# Design review: a nanobody against a Streptomyces Tat pathway signal protein

The surface this nanobody covers on its target, a Tat pathway signal protein from Streptomyces, is mostly loops. It combines a stretch rich in glycine and alanine, several acidic side chains, a basic segment and a small hydrophobic patch. All structures and effects on binding here are computed, not measured.

Target sequence: MTPALLPAAQADAAAGGRVCFFRDAEGAGGAGHVAWALRDPRNSKRWIWGSTDNAQGDSYTPAGKNNGSWMKNGSWNDIRASLKPDPGHRKNLYDAYRCINTAGGDVAAAQRTFRAMRDNGYQIAYNNCLTKAIAIFRKYSPALGSAHLPNGGGTPPNSYFGPVLTKHARGWETPHTYTPIRHK

Starting nanobody: EVQLLESGGGLVQPGGSLRLSCAASGFTFGSYIMSWVRQAPGKGPEWVSGISEIRGIPLYAASVKGRFTISRDNSKNTLYLQMNSLRAEDTAVYYCARYDKELRRLKTDPRGQGTLVTVSS

Co-folded model of the target and the binder:
Amino acid sequence: MTPALLPAAQADAAAGGRVCFFRDAEGAGGAGHVAWALRDPRNSKRWIWGSTDNAQGDSYTPAGKNNGSWMKNGSWNDIRASLKPDPGHRKNLYDAYRCINTAGGDVAAAQRTFRAMRDNGYQIAYNNCLTKAIAIFRKYSPALGSAHLPNGGGTPPNSYFGPVLTKHARGWETPHTYTPIRHK
Amino acid sequence: EVQLLESGGGLVQPGGSLRLSCAASGFTFGSYIMSWVRQAPGKGPEWVSGISEIRGIPLYAASVKGRFTISRDNSKNTLYLQMNSLRAEDTAVYYCARYDKELRRLKTDPRGQGTLVTVSS
């Protein structure tokens, strides 16, 4: 009996890719705020996630300036613990998420795209937490074209997370809601 | 002290138009993101539209995009909402709100009553 009868390619295909939006409905003045998460298709217990928090609240940050972008890695359970407010200071209270499965995913391309989004500034309507997450997801899985992942520019994150993904995109799960973890 | 006074609501038929105004005082109006929120009977508050400080970049909820136009006149400390092609589901009390950057939350004037829009045949 040998493990060689189960090649790594079969194991990778069985894990599959998956991306999720996490939503703070009250963020950005009620327009909403999102974080992004993606699973390593070769290891279903490994996730990468992040956001662009723009803690200053300004509508614009030039390229090369700190736009509040951050990224972490860990397990699925680490995501929820990480999304609570903390002293360093994401003040968002995420209360829902929704996901779509993909056949595969390119974690390295997603991470390179995150670094580009970290470095290219911020503009509240067209270069924001939502548009950056979409860019990351598209580089993670090129199969996430506009039929699955419509453009987010000019669209509030709450409207995208809810009615846009529900009515105008294919393959997204209905939202999973939960009570946010609060920081005291 | 921050004050926000809404006006311009009324009774209209479906397909009609109204223009809401919000007179602001007690703060540097042009420096703040401003929004309209509405609350329909039996429902929680719903964000309708927001407009960025200074340059006035607008955003709209999907339910109103293409029908409503938010604008600001910083010289008059006034926020506007032009509402066209009104529908029964737009019936609500509309409130003006200022974005609090520190709390990352919209704040209405606690003394404000909003302005009622009723869309009915």

Numbering is sequential along each chain and follows no antibody scheme. Target residues are identified as such, and all others are the binder's. Each step mutates the incumbent, the best design so far, and is compared with it.

## CDR2 and its neighbors in CDR3

Step 1 combines R55G, G56K and L59Y in CDR2. R55 and G56 make no lasting contact, while L59 rests on target G154 and P156. The change seems to do nothing for predicted binding, so the starting design stays. Y59 lies against target I124 instead, and R104 comes near the like-charged target K91. The tyrosine may simply trade one contact for another.

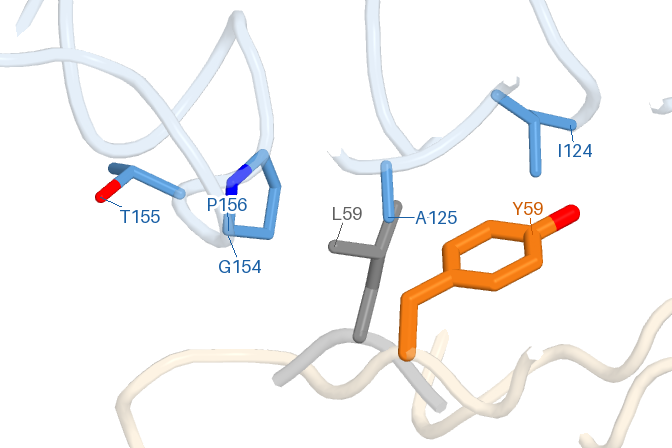
L59Y is shown with the old side chain gray, the new one orange, and target I124, A125, G154 and P156 blue. In every panel, a dashed line is a polar contact in that particular model; the description keeps to bonds found in a majority of the models.

Step 2 makes R55G, G56D and K107L, all at positions without steady target contact. Here the takeaway is that predicted binding improves, and this variant becomes the incumbent. The new residues also stay clear of the target, so contacts do not explain the gain.

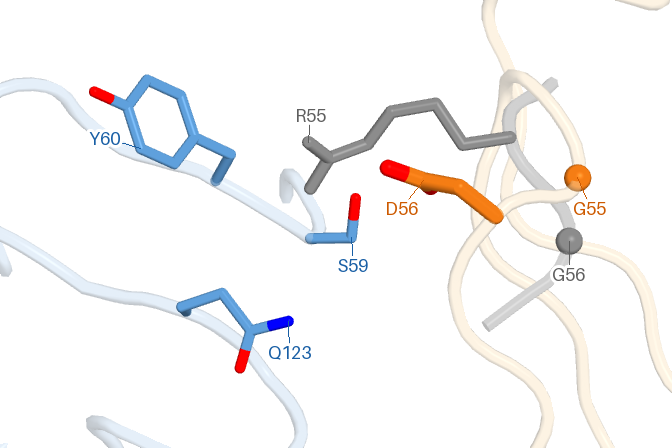
R55G and G56D are shown with target S59, Y60 and Q123.

Step 3 is S52G, at a CDR2 serine that grazes target S59. With S52G, modeled binding weakens, and the mutation is dropped. Glycine loses that light touch, and its flexibility may loosen the loop that positions the adjacent E53.

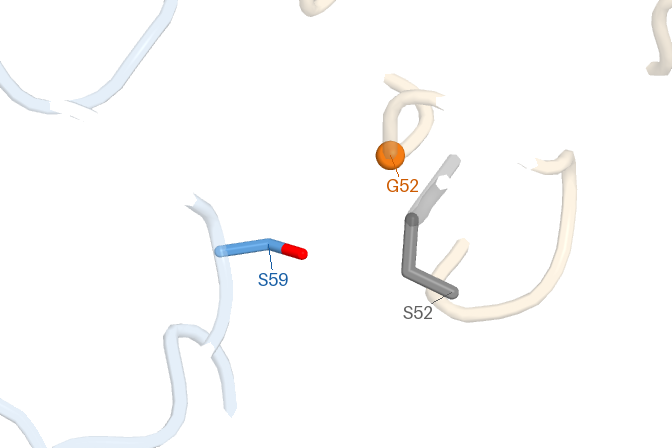
S52G is shown with target S59.

Step 4 combines L59Y, E102R and L103Q. In the incumbent, L59 rests on target A125, while in CDR3 E102 brushes target R90 and L103 lies against it. As modeled, the set appears to impair binding and is not kept. Y59 hydrogen-bonds to the backbone of target A28 and meets target A31 and I124, but R102 and Q103 lose contact. Giving up target R90 and placing a positive charge near it could be the cost.

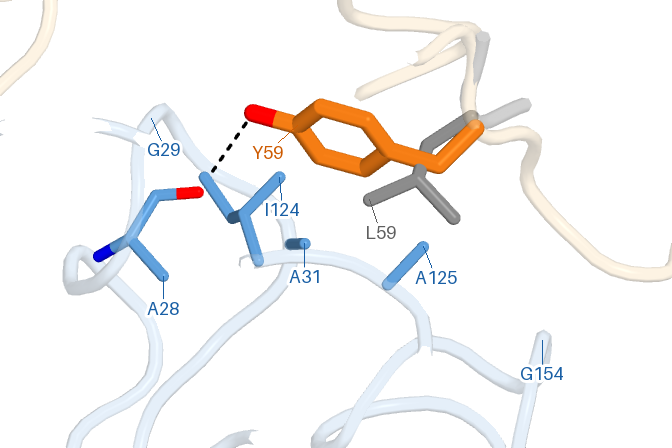
L59Y is shown with target A28, A31, I124 and A125.

## The target's G57–S59 loop and its surroundings

Step 5 is K101N. This CDR3 lysine lies along target G57 and forms a salt bridge with target D58. K101N probably leaves the binder holding the target far less tightly, by this prediction, so the lysine stays. The variant has no reliable pose. Short, neutral asparagine cannot replace the salt bridge, which is the likely reason.

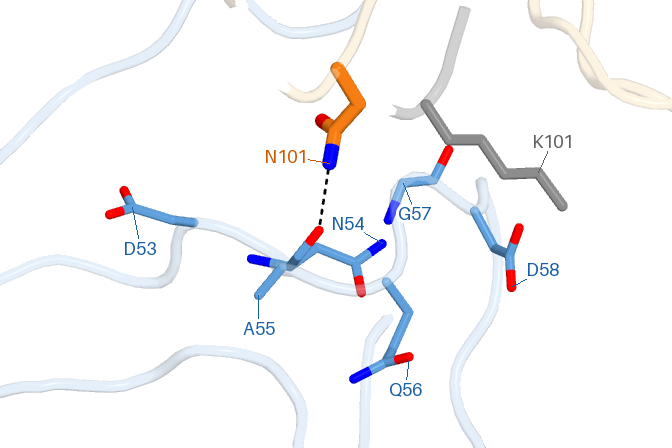
K101N is shown with the target loop from D53 to D58.

Step 6 is I33P, at a CDR1 residue that sits against target S59. The change seems to hurt predicted binding badly and is discarded. The binder can no longer be placed with confidence. Proline removes both the branched side chain and a backbone NH, so it may disturb the local fold as well as the contact.

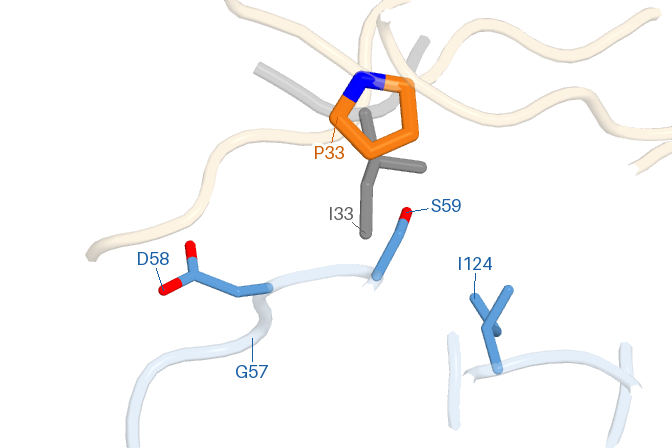
I33P is shown with target G57, D58, S59 and I124.

Step 7 joins L59Y, K101N and L103Q. L59 touches target A125, K101 engages target G57 and D58, and L103 meets target R90. The takeaway is that computed binding deteriorates sharply, and the incumbent stands. No dependable pose emerges, and K101N alone could account for that.

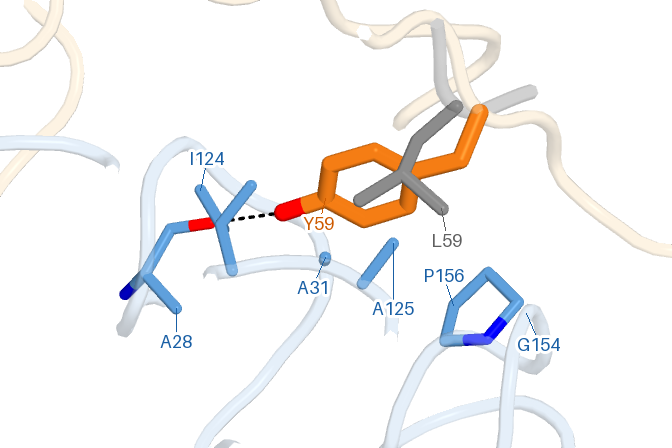
L59Y is shown with target A31, I124, A125 and G154.

Step 8 makes S52R, K101N and E102T, replacing the lysine paired with target D58 and the residues that skim target S59 and R90. With these mutations, predicted binding weakens greatly, and none is kept. The pose is uncertain. Losing the lysine is again a sufficient explanation, so the other two cannot be judged.

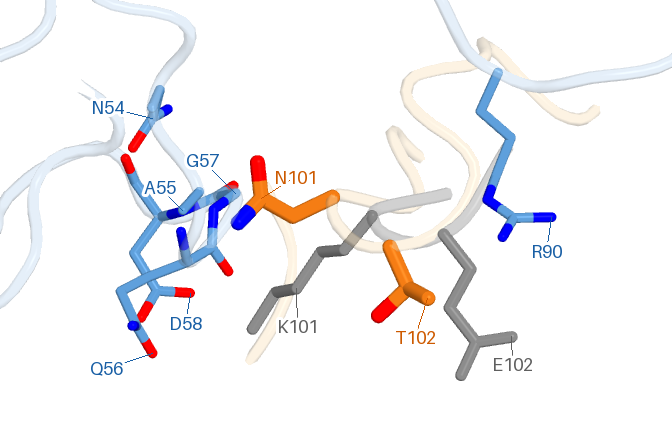
K101N and E102T are laid onto the incumbent's pose beside target G57, D58 and R90.

Step 9 combines S52F, E53N and L103Y. S52 grazes target S59, and E53 hydrogen-bonds to that serine's side chain and backbone despite lying near the acidic target D58. L103 rests on target R90. The modeled set appears to impair binding severely and is rejected. There is no trustworthy pose to inspect, but crowding at 52 or disrupted hydrogen bonds at 53 may outweigh any relief of charge repulsion.

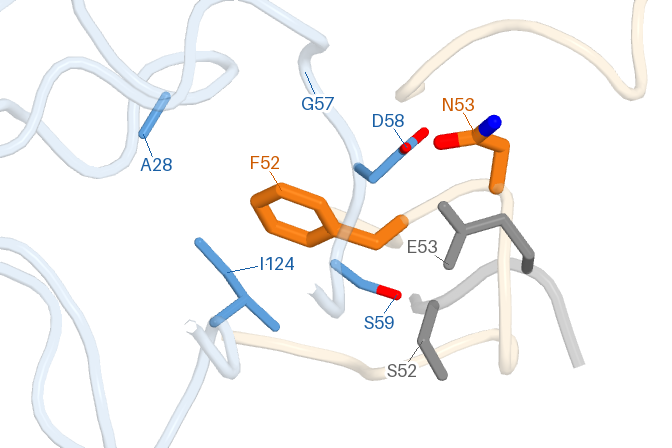
S52F and E53N are shown with target G57, D58 and S59.

## CDR3 contacts and the CDR1 rim

Step 10 makes I57S, Y99D and R104W. I57 covers target Q123 and I124, Y99 meets target A28, and R104 lies against target D53. The trio is predicted to leave the binder attached much less tightly, and it is dropped. No reliable pose results. Lost hydrophobic contact and a more negative CDR3 facing acidic loops are both plausible causes.

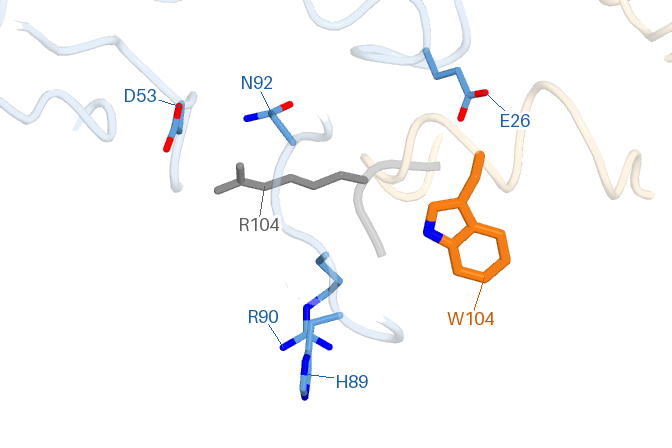
R104W is laid onto the incumbent's pose beside target E26, D53, R90 and N92.

Step 11 is S31K, at a CDR1 position with no steady contact. The change seems to help predicted binding, and K31 joins the incumbent. The lysine makes no lasting contact either. Longer-range attraction to acidic target residues is possible, but the contacts offer no explanation.

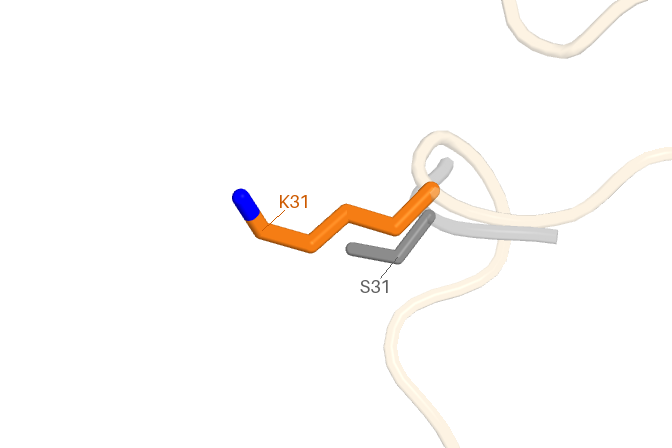
S31K is shown with no target residue close enough to draw.

Step 12 combines I54N, K101N and L103Q. I54 has no steady partner, K101 engages target G57 and D58, and L103 now only brushes target K91. The takeaway is a steep fall in predicted binding, so the incumbent stays. N101 still touches target G57 but lacks the salt bridge. Q103 hydrogen-bonds to target R90, and R104 gains a salt bridge with target D53 plus contacts with target K91 and N92. These additions apparently cannot make up for the lysine.

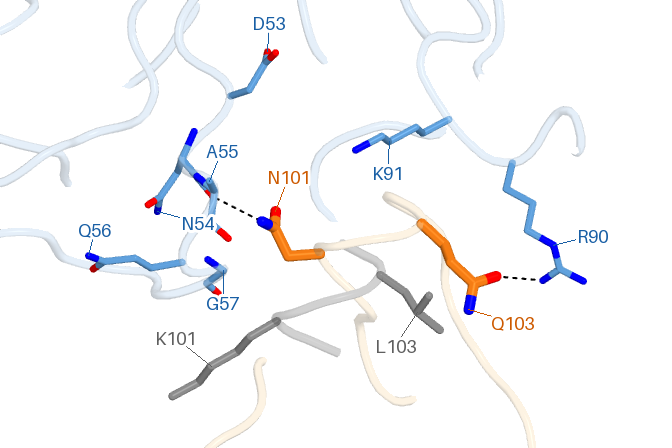
K101N and L103Q are shown with target D53, G57, R90 and K91.

Step 13 makes K31D, E53H and Y99W. K31 has no steady contact, E53 hydrogen-bonds to target S59, and Y99 rests on target A28. With this set, modeled binding weakens drastically, and nothing carries forward. The pose is unresolved. Charge reversal at 31, lost hydrogen bonds at 53 or extra bulk at 99 could each contribute.

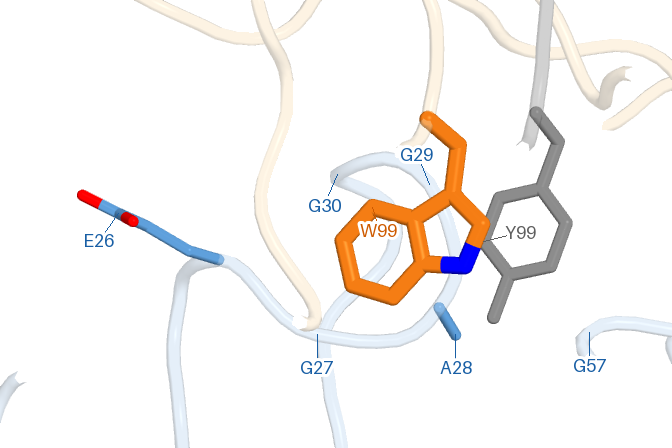
Y99W is shown with target E26 through G30 and G57.

Step 14 joins L59Y, K101N and T108L. L59 touches target A125 and G154, K101 pairs with target D58, and T108 has no steady partner. In the model, the combination appears to impair binding heavily and is set aside. Y59 contacts target A31, I124 and A125, N101 keeps only target G57, and L108 stays clear. R104 also loses its hydrogen bond to the backbone of target D53. The missing salt bridge remains the likeliest cause.

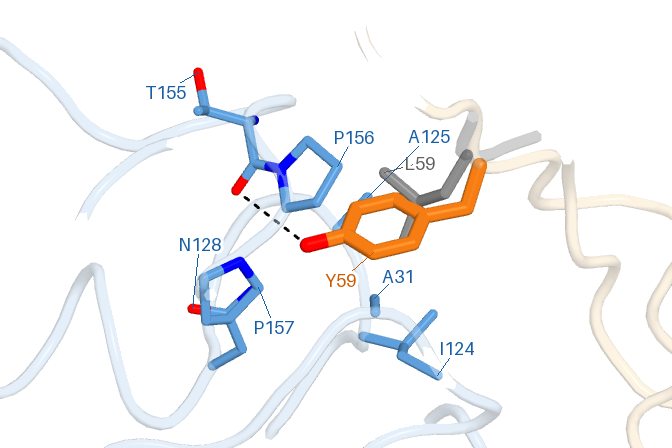
L59Y is shown with target A31, I124, A125 and P156.

Step 15 makes Y99F, K101H and R105D, at residues that contact target A28, D58 and R90, respectively. The expected result is a binder that holds the target far less tightly, so the incumbent remains. The variant cannot be placed reliably. Mostly neutral histidine is probably a poor substitute for lysine, and D105 may be repelled by nearby target acids.

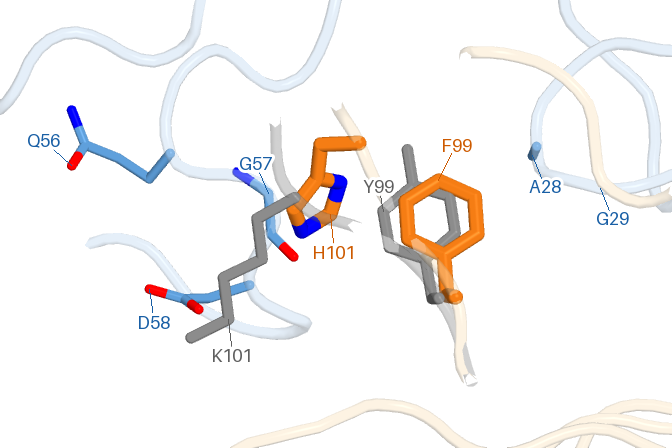
K101H and Y99F are laid onto the incumbent's pose beside target A28, G29, G57 and D58.

## The target's glycine-rich loop and I124 patch

Step 16 is L106Y, at a CDR3 leucine resting on target G29. The change seems to leave predicted binding about the same, so leucine stays. Y106 reaches target A28 as well as G29, while R104 loses its hydrogen bond to the backbone of target D53. The gain and loss may cancel.

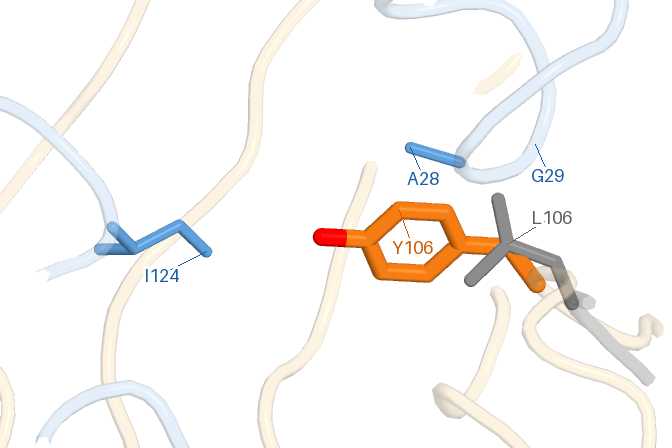
L106Y is shown with target A28, G29 and I124.

Step 17 combines L59E, R104T and L106T. L59 meets target A125 and G154, R104 hydrogen-bonds to the backbone of target D53, and L106 covers target G29. The takeaway is that computed binding deteriorates greatly, and the set is dropped. No credible pose emerges. Polar replacements probably suit the two leucine sites poorly, and threonine lacks arginine's reach and charge.

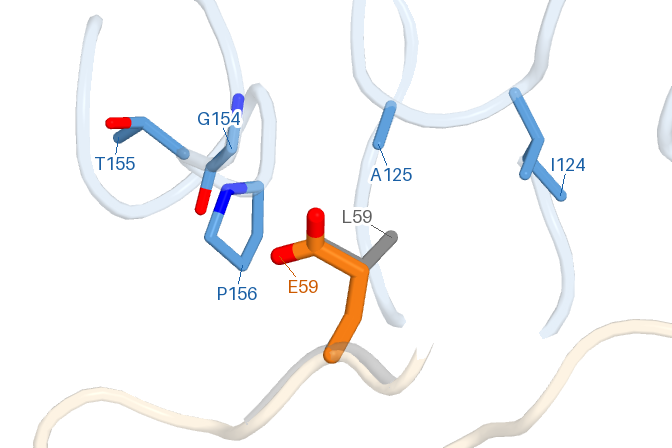
L59E is laid onto the incumbent's pose beside target I124, A125, G154 and P156.

Step 18 makes I57L, Y99V and L103W. I57 covers target Q123 and I124, Y99 touches target A28, and L103 grazes target K91. With these mutations, predicted binding improves, and the variant becomes the incumbent. L57 keeps the same partners, V99 makes no steady contact, and W103 lies against target R90. L106 also gains a main-chain hydrogen bond with the backbone of target E26. An indole against arginine is often favorable, though no single mutation can take the credit.

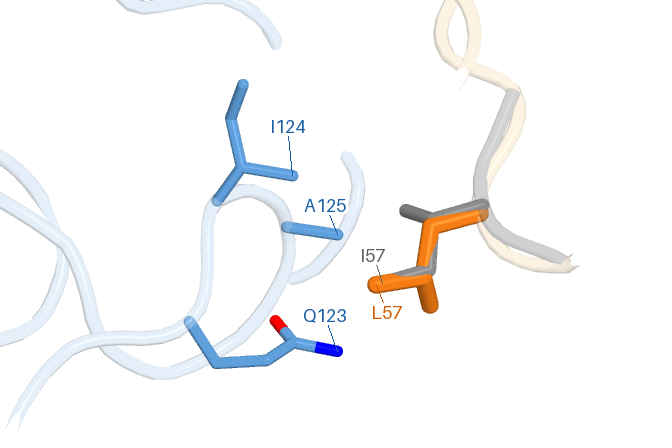
I57L is shown with target Q123, I124 and A125.

## The whole interface

The best design overall comes from step 18 and carries S31K, R55G, G56D, I57L, Y99V, L103W and K107L. It ranks far above the start in predicted binding, and its interface is modeled with confidence.

Final sequence: EVQLLESGGGLVQPGGSLRLSCAASGFTFGKYIMSWVRQAPGKGPEWVSGISEIGDLPLYAASVKGRFTISRDNSKNTLYLQMNSLRAEDTAVYYCARVDKEWRRLLTDPRGQGTLVTVSS

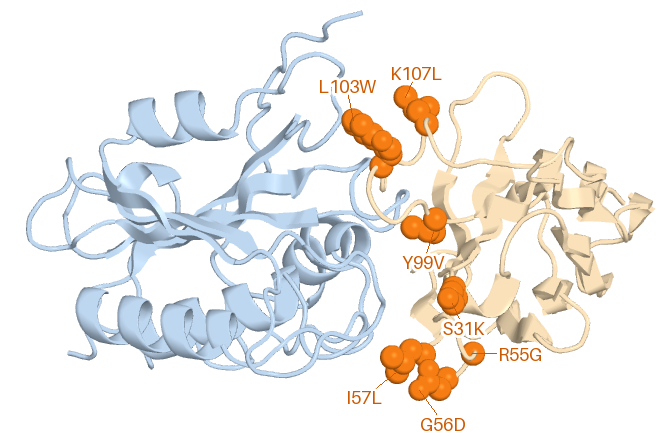
The final complex is shown with the target pale blue, the binder pale orange and side chains that differ from the start as orange spheres.

The predictions most clearly favor lysine at 101, paired with target D58, since every variant that replaces it falls far behind. They also favor I33 over proline and S52 over glycine beside target S59. E53 hydrogen-bonds to that serine and looks worth keeping, although it is never mutated alone.

Elsewhere in CDR3, the favored design uses long, basic side chains. R105 forms salt bridges with target D24 and E26, and R104 hydrogen-bonds to the backbone of target D53 and N54. The main chain at 104 and 106 bonds to that of the target's E26–G29 stretch. Nonpolar residues cover much of the rest: framework W47 on target G30, A31 and P156, L57 on target Q123 and I124, L59 on target G154, and W103 on target R90. Position 106 accepts leucine or tyrosine, and 99 need not be aromatic.

The predictions give no reason to prefer tyrosine at 59. On the weaker evidence of combined mutations, they argue against acids at 99 or 105, replacing R104, and polar residues at 57, 59, 103 or 106. Positions without steady contacts also deserve attention, as the preference for lysine over serine at 31 shows.